Biochemist: Which surface does this minibinder cover on its target, the LRRCT domain-containing protein from Salmoninae?

Structural biologist: A short strand near the start of the target chain, the loop after it and a small helical turn. Every structure and outcome here is computed by prediction rather than measured.

Biochemist: The target sequence is MTDMTRGTDDVLIFTQNQFSSLTWSSYSHFPELYEIDLSHNTIPEVPLSPGPILPTLGVLRLVGNRIRTLPPHSFRATPGLLELYLDQNILETLDDLSFSGLRLLQILELSQNRISVLPPLMFRSLPAIETLVLEQNHIRTMPDQWFSAKPEVPYTYLSQNPWACFCKVHSLV

The starting binder is MAGIDLNDERVRRLIEGLIEITREQDPDHMRFEVIRPDRRGRLQRLDIEVFRVDGDDEYDFRDRRR

This is the structural model for those sequences.
């Protein structure tokens, strides 16, 4: 949960406005900006950036947009994210490096997408991850020992996926 | 717009950024909220509505809480 009582943080809420693009530099006019809520717009992609643009942004909500893919380094513009909400998009594929550089990310919400394959090395990019929500996707299998490189397993929510017919739970730990 | 000080640098930067976002998205109408601390550290909520003005190049900003 984001602490909105830090005394200097701005929150911008643009929900339900039919925005069809995201341009990182448009938000650089807000030096105190901590949270952006762009939920329920029609944004089709997260634009690539050669480097940080919003390094102090802590929370990004893109719930209910039209994002289909996340290429490598999709969040290079926002390296300070603690929480990223991408639920209710149309994500089909993720890359091992989709979330590269998000060293502080604690919450990743990906529920209600169309993800069918989990990249086997994705967690190497997420050293601080605490909560991963993958409910209501199209996932049939988990990569073997997907959490094995992490000293603490994140809270992972996996319900409502078409899991294959055998005990996969033993391979998560 | 009671309580909004246009001479306040923080307010001016907010308005400039909102104008840029508005021009980028080029909406006929949009509504948004800004949550930010006032000078005493208390959270304010600004509920702003934006309308396209005749002539296509201008937008009117209105605080809906007024």
């Amino acid at each position: 949960m984001t602490d909105m009582t830090r005394g200097t943080d701005d929150v911008l809420i643009f929900t339900q406005n039919q925005f069809s693009s995201l341009t990182w530099s448009s938000y650089s006019h807000f030096p105190e900006l901590y949270e952006i809520d762009l939920s329920h717009n029609t944004i089709p992609e997260v634009p690539l950036s050669p480097g940080p643009i919003l390094p102090t942004l802590g929370v990004l909500r893109l719930v209910g947009n039209r994002i289909r893919t996340l290429p490598p380094h999709s969040f290079r513009a926002t390296p300070g994210l603690l929480e990223l909400y991408l639920d209710q998009n149309i994500l089909e594929t993720l890359d091992d490096l989709s979330f590269s550089g998000l060293r502080l990310l604690q919450i990743l919400e990906l529920s209600q997408n169309r993800i069918s394959v989990l990249p086997p090395l994705m967690f190497r990019s997420l050293p601080a991850i605490e909560t991963l929500v993958l409910e209501q996707n199209h996932i049939r299998t988990m990569p073997d020992q997907w959490f094995s490189a992490k000293p603490e397993v994140p809270y992972t929510y996996l319900s409502q996926n078409p899991w294959a017919c055998f005990c996969k739970v033993h391979s998560l730990v | 717009m009671a309580g909004i000080d246009l001479n306040d640098e923080r307010v001016r930067r907010l308005i400039e950024g909102l104008i840029e976002i508005t021009r980028e998205q080029d909406p006929d109408h949009m509504r948004f909220e800004v949550i930010r601390p006032d000078r005493r550290g208390r959270l304010q909520r600004l509920d702003i509505e934006v309308f396209r003005v005749d002539g296509d190049d201008e937008y009117d900003f209105r605080d809906r809480r007024r």

How do they meet?

Structural biologist: The binder's first strand pairs with target V11 and I13, while its first helix lies across target F14, F19 and F30. Each candidate is built on the best design so far, the reference, and compared with it.

Biochemist: The first candidate has L14H and F32I. Binder L14, in the helix, touches target F30, and binder F32, in the strand, touches target F14.

Structural biologist: The pair is predicted to be beneficial and becomes the reference. Both contacts survive, and binder H14 adds a hydrogen bond to target D10. That bond or the smaller residue at 32 could explain the gain.

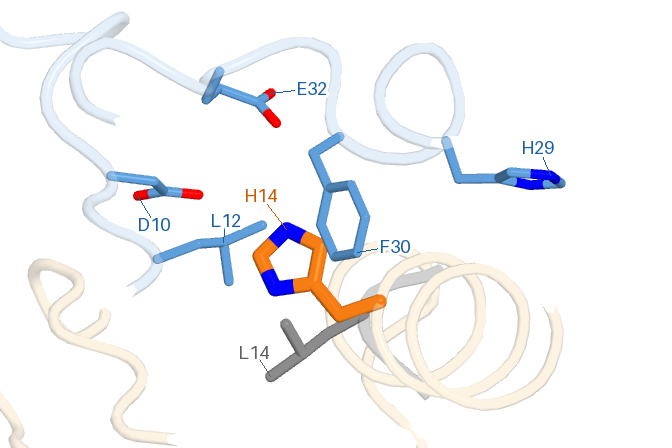
Binder L14H near target D10, L12, H29, F30 and E32, with the old side chain gray, the new one orange and target residues blue. The close-ups each come from a single predicted structure, whose polar contacts are dashed; the discussion ignores those that don't recur across predictions.

Biochemist: What about H14N with R31T? Binder H14 contacts target D10 and F30, and binder R31 bonds through its backbone to target N17.

Structural biologist: Predicted binding is unchanged, so the reference stays. The asparagine still touches target F30 but trades D10 for a hydrogen bond to the backbone of target H29. Threonine keeps the N17 bond, which needs only main-chain atoms.

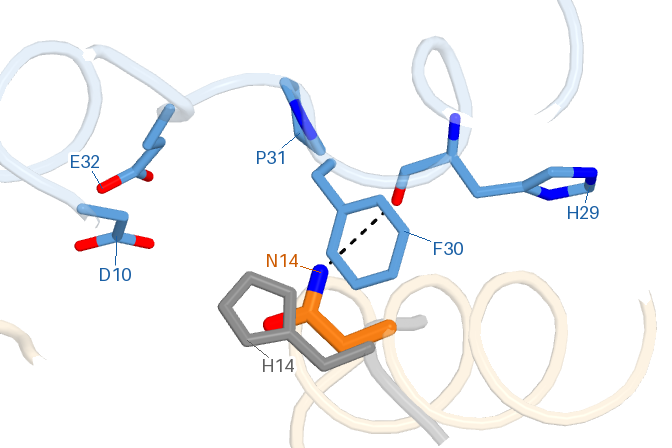
Binder H14N near target D10, H29, F30, P31 and E32.

Biochemist: Now P27R, M30A and R31N. Binder P27, in a loop, has no stable target contact, M30 rests on target N17 and F19, and R31 has that backbone bond.

Structural biologist: This is a better predicted binder, and all three mutations carry forward. Binder R27 hydrogen bonds to target Q18 and the N17 backbone, and lies along Q18 and F19. Binder A30 still touches F19, and N31 keeps the backbone bond. Arginine's reach is a plausible cause, though no mutation is isolated.

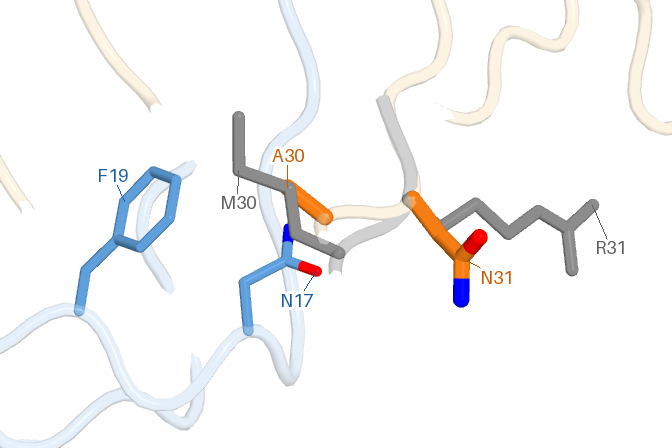
Binder R31N and M30A beside target N17 and F19.

Biochemist: And E33R with D60R? Binder E33 pairs backbones with target I13 and leans on it, while D60, in the third strand, makes no lasting target contact.

Structural biologist: They are predicted to be neutral and are not kept. Binder R33 makes the same contacts, and R60 gains none. Strand pairing here seems indifferent to the reversed charge.

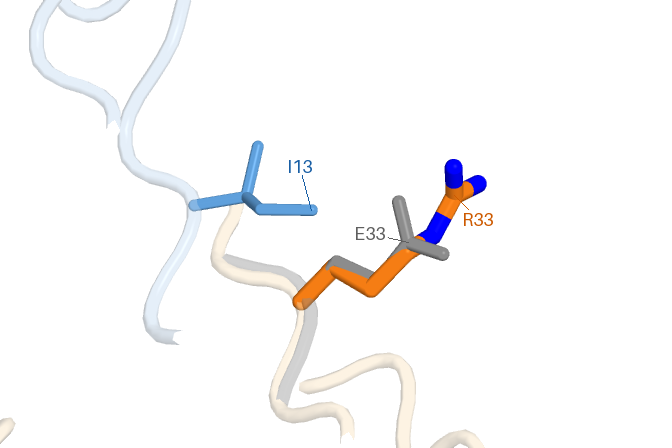
Binder E33R beside target I13.

Biochemist: Suppose E33F comes with H29T. Binder E33 sits against target I13, and binder H29 has no regular partner on the target.

Structural biologist: Again predicted binding holds level, and the reference stands. Binder F33 meets target I13 just as glutamate does, and T29 stays uninvolved. An aromatic ring apparently finds nothing extra there.

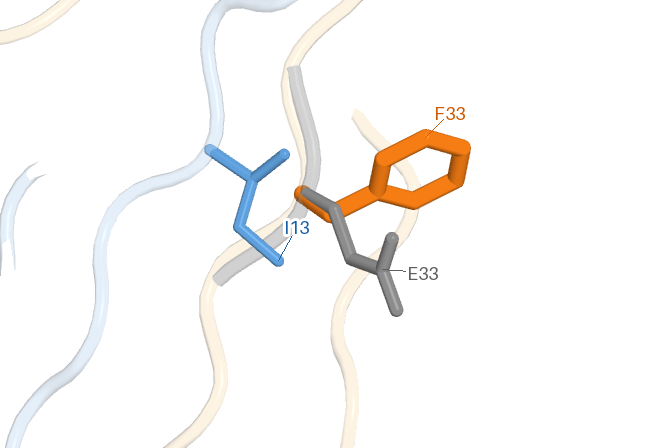
Binder E33F beside target I13.

Biochemist: Next are A30S and R36H. Binder A30 touches target F19, and R36 only grazes target D10.

Structural biologist: They are predicted to diminish binding sharply and are dropped. No reliable bound arrangement emerges, so contacts cannot explain it. A hydroxyl may suit the F19 ring poorly, or histidine may lose arginine's attraction to the acidic D10.

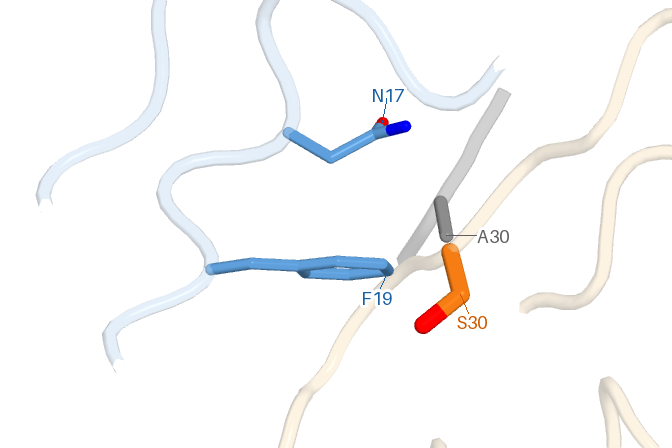
Binder A30S, overlaid on the reference pose, near target N17 and F19.

Biochemist: How about R27Q and I32M? Binder R27 engages target N17, Q18 and F19, and I32 touches target F14.

Structural biologist: The predicted effect is neutral, so neither is adopted. Glutamine keeps target N17 and F19 but loses Q18, while methionine spreads across target L12, F14 and F30. The changes may offset each other, or both may matter little.

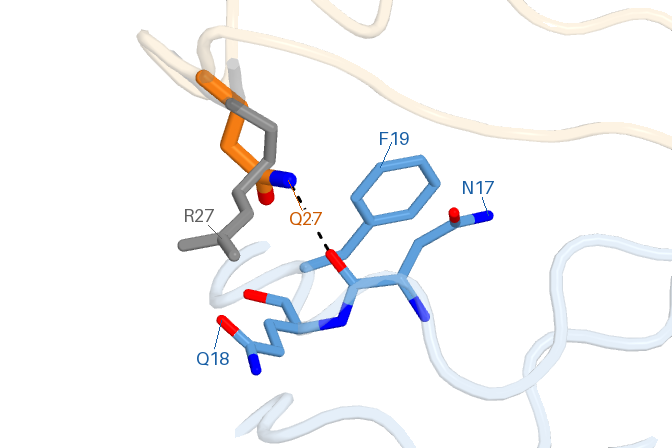
Binder R27Q near target N17, Q18 and F19.

Biochemist: Then Q25M and V34L? Binder Q25, in the helix, rests on target F19 and hydrogen bonds to S21 and the backbones of S20 and S21. Binder V34 touches target L12.

Structural biologist: That is a much poorer predicted binder, and it is discarded. The contacts with target F19 and L12 remain, but methionine cannot make glutamine's hydrogen bonds, and binder R27 loses its own to target N17 and Q18. Losing this polar network is a likely cause, although the larger leucine may contribute.

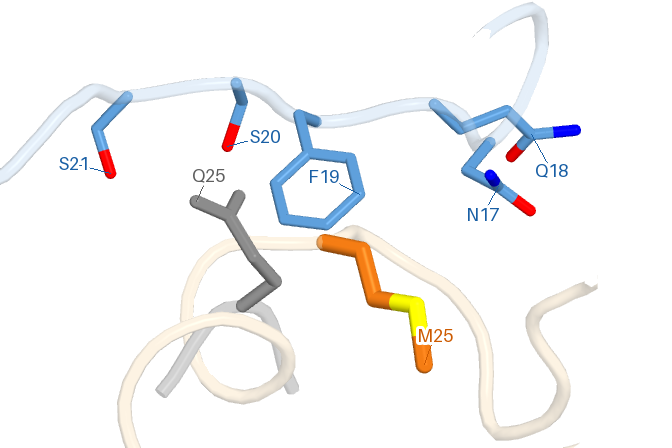
Binder Q25M near target N17, Q18, F19, S20 and S21.

Biochemist: Consider R27M, E33Q and V34E. Binder R27 grips the target loop from N17 to F19, E33 pairs with target I13, and V34 meets target L12.

Structural biologist: The set is predicted to be strongly deleterious, leaving the reference in place. Binder M27 touches target N17 and F19 without hydrogen bonding, and Q33 keeps the pairing. Binder E34 still meets L12 but brings a negative charge close to target D10. Repulsion and the missing bonds could both hurt.

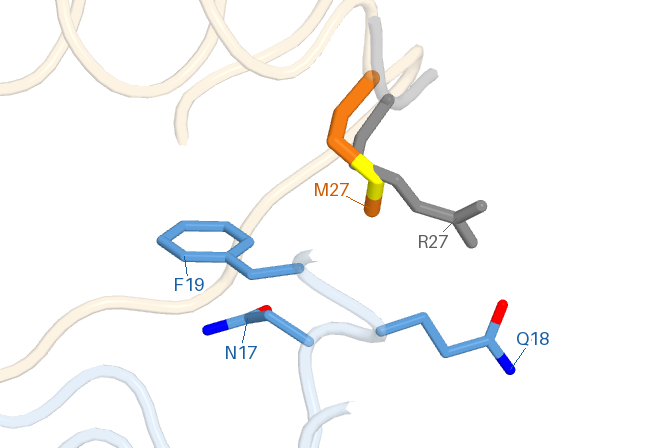
Binder R27M near target N17, Q18 and F19.

Biochemist: What if Q25R joins R27Q? Both binder residues start out touching target F19, with Q25 bonded to S20 and S21, and R27 to N17 and Q18.

Structural biologist: Predicted binding is diminished, and the pair is rejected. Both still touch target F19, but all those hydrogen bonds go, replaced by one from binder R25 to target S26. Since R27Q is tolerated alongside I32M, suspicion falls mainly on position 25.

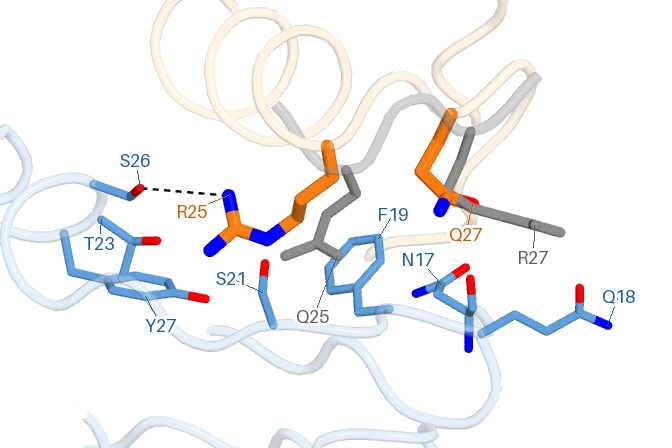
Binder Q25R and R27Q near target N17, Q18, F19, S21, T23, S26 and Y27.

Biochemist: Take Q25I, I32L and I35H. Binder Q25 holds target F19, S20 and S21, I32 touches target F14, and I35 pairs with and leans on target V11.

Structural biologist: This candidate is a far poorer predicted binder and is set aside. The model finds no dependable placement, so any reason is a guess. Isoleucine cannot bond to the serines, and histidine puts a polar ring where a hydrophobic side chain meets target V11.

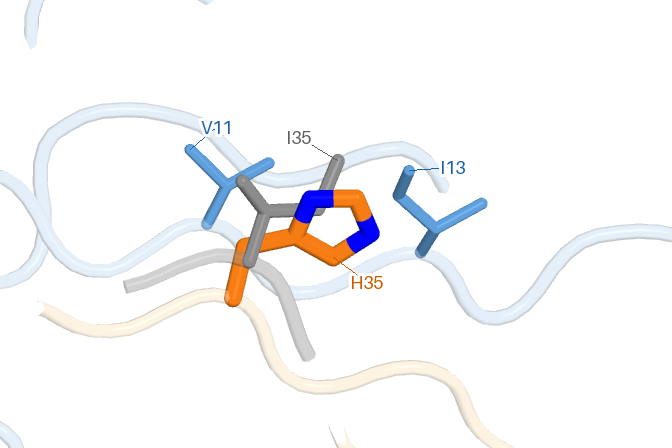
Binder I35H near target V11 and I13.

Biochemist: And H14L with E20H? Binder H14 bonds to target D10 and touches F30, while E20, also in the helix, has no consistent target contact in the reference.

Structural biologist: They are predicted to boost binding and give a new reference. Binder H20 rests against target S26 and hydrogen bonds to it. The restored L14 keeps target F30 and gives up D10, which binder R36 now engages in a salt bridge. Either mutation may help, but histidine's bond to D10 looks dispensable.

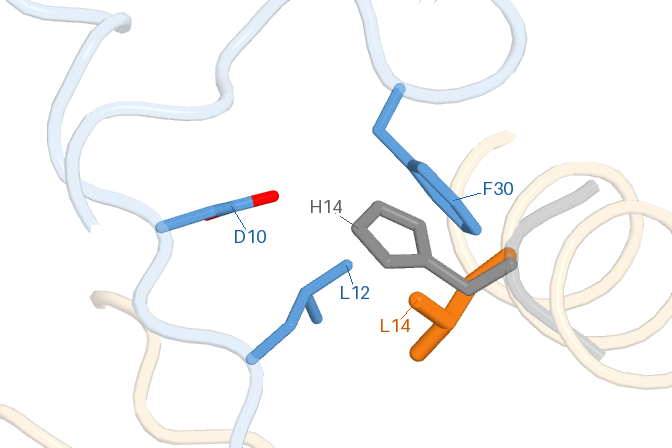
Binder H14L near target D10, L12 and F30.

Biochemist: What of E33R with Y59P? Binder E33 pairs with target I13, and Y59, in the third strand, has no stable target contact.

Structural biologist: The combination is predicted to be deleterious and is not kept. Binder R33 retains the pairing and P59 gains no contact, yet binder H20 loses its bond to target S26. Proline lacks a backbone NH, so it may disturb the binder's own sheet.

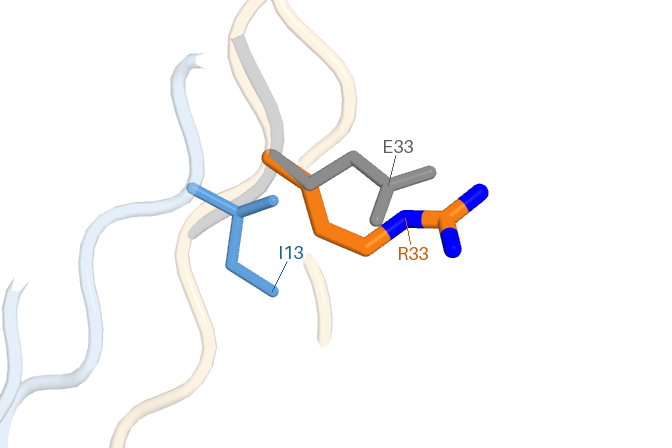
Binder E33R next to target I13.

Biochemist: And E33R with L43I? Binder E33 lies against target I13, and L43, in the second strand, makes no lasting target contact.

Structural biologist: This one is predicted to be neutral, so the reference holds. Binder R33 keeps its contacts and I43 adds none. Binder I35 loses its side-chain contact with target V11, at no apparent cost.

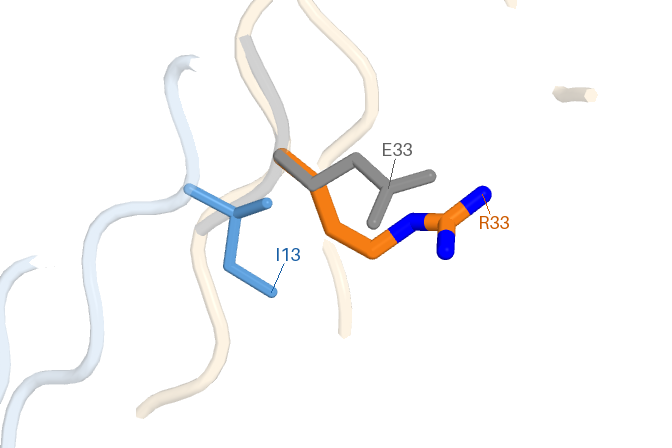
Binder E33R alongside target I13.

Biochemist: Now E33R, F51Y and Y59P. Of the original binder residues, only E33 steadily touches the target, at I13.

Structural biologist: It is a poorer predicted binder and goes no further. Contacts at the mutated positions are unchanged, but binder H20 again loses its bond to target S26. Both weakened E33R candidates contain Y59P, which points to the proline acting indirectly.

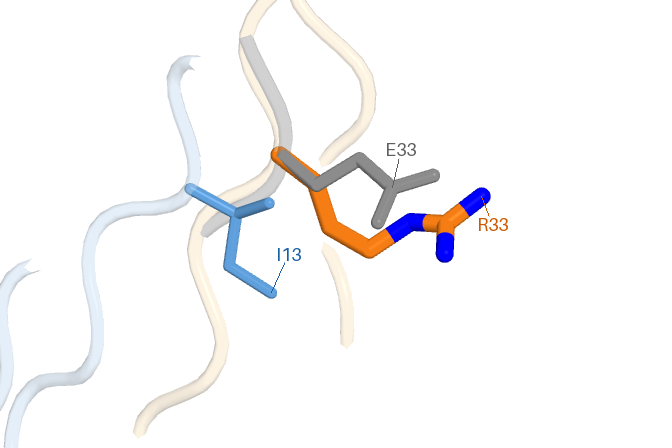
Binder E33R near target I13.

Biochemist: How do Q25N, R27Q and V34P fare? Binder Q25 and R27 bond to the target loop around F19, and V34 touches target L12.

Structural biologist: They are predicted to diminish binding, and the reference remains. Binder N25 preserves the serine bonds, Q27 bonds to the backbone of target Q18, and P34 still touches L12. However, binder R10 loses its salt bridge to target E32, and binder P37 leaves target D9. Proline may distort the paired strand, or the shorter amide may fit less well.

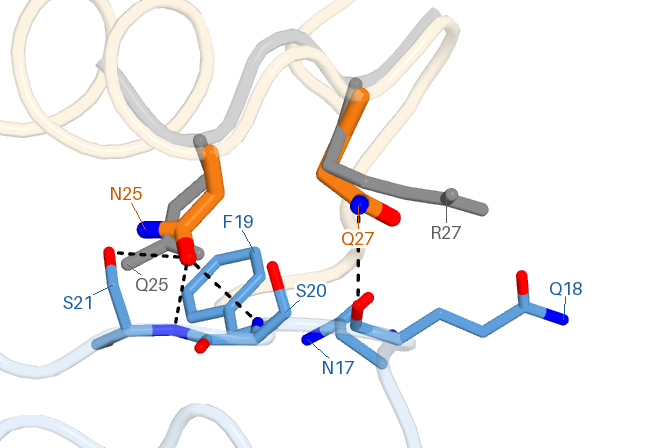
Binder Q25N and R27Q near target N17, Q18, F19, S20 and S21.

Biochemist: What about I19T, E33R and R40D? Binder E33 pairs with target I13, while I19 in the helix and R40 in a loop have no regular target partners.

Structural biologist: Predicted binding stays about the same, and none is adopted. Binder R33 keeps the pairing, T19 and D40 gain no contacts, and I35 again slips off the side chain of target V11. These substitutions appear to be tolerated.

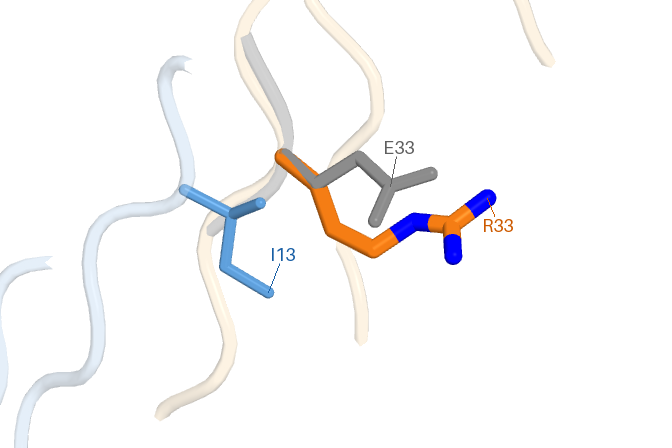
Binder E33R with target I13.

Biochemist: Which design comes out best overall?

Structural biologist: The reference established by H14L and E20H, whose sequence is MAGIDLNDERVRRLIEGLIHITREQDRDHANIEVIRPDRRGRLQRLDIEVFRVDGDDEYDFRDRRR

It differs from the start by E20H, P27R, M30A, R31N and F32I. It is a far better predicted binder, with a confidently modelled interface.

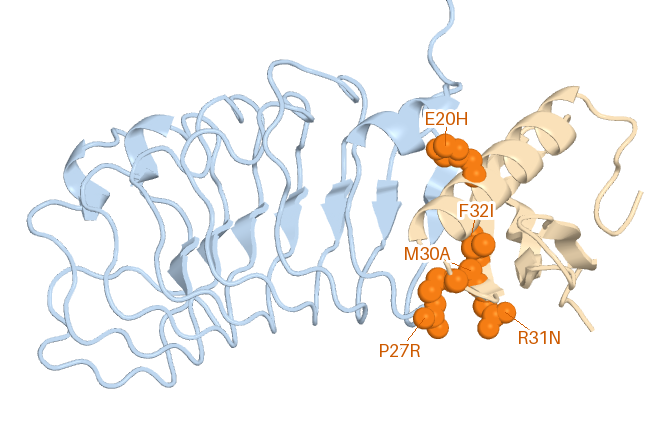
The final complex, with the target pale blue, the binder pale orange and side chains that differ from the start as orange spheres.

Biochemist: So what does this target want from a binder?

Structural biologist: The predictions favor hydrophobic cover for target F14, F19 and F30, supplied by binder L14, L18, I21, A30 and I32. They favor strand pairing through binder 33 and 35, with valine at 34 against target L12, while the side chain at 33 can vary widely.

Around that core, they favor polar partners: binder Q25 for target S20 and S21, arginine or perhaps glutamine at 27 for the loop at target N17, and histidine at 20 for target S26. Binder R10 and R36 complement the acidic target D10, with R10 also reaching E32.

Every candidate replacing binder Q25 or V34 is a poorer predicted binder, though always with other mutations present. The predictions also argue against an acid near target D10, proline in the binder's strands, and A30S combined with R36H.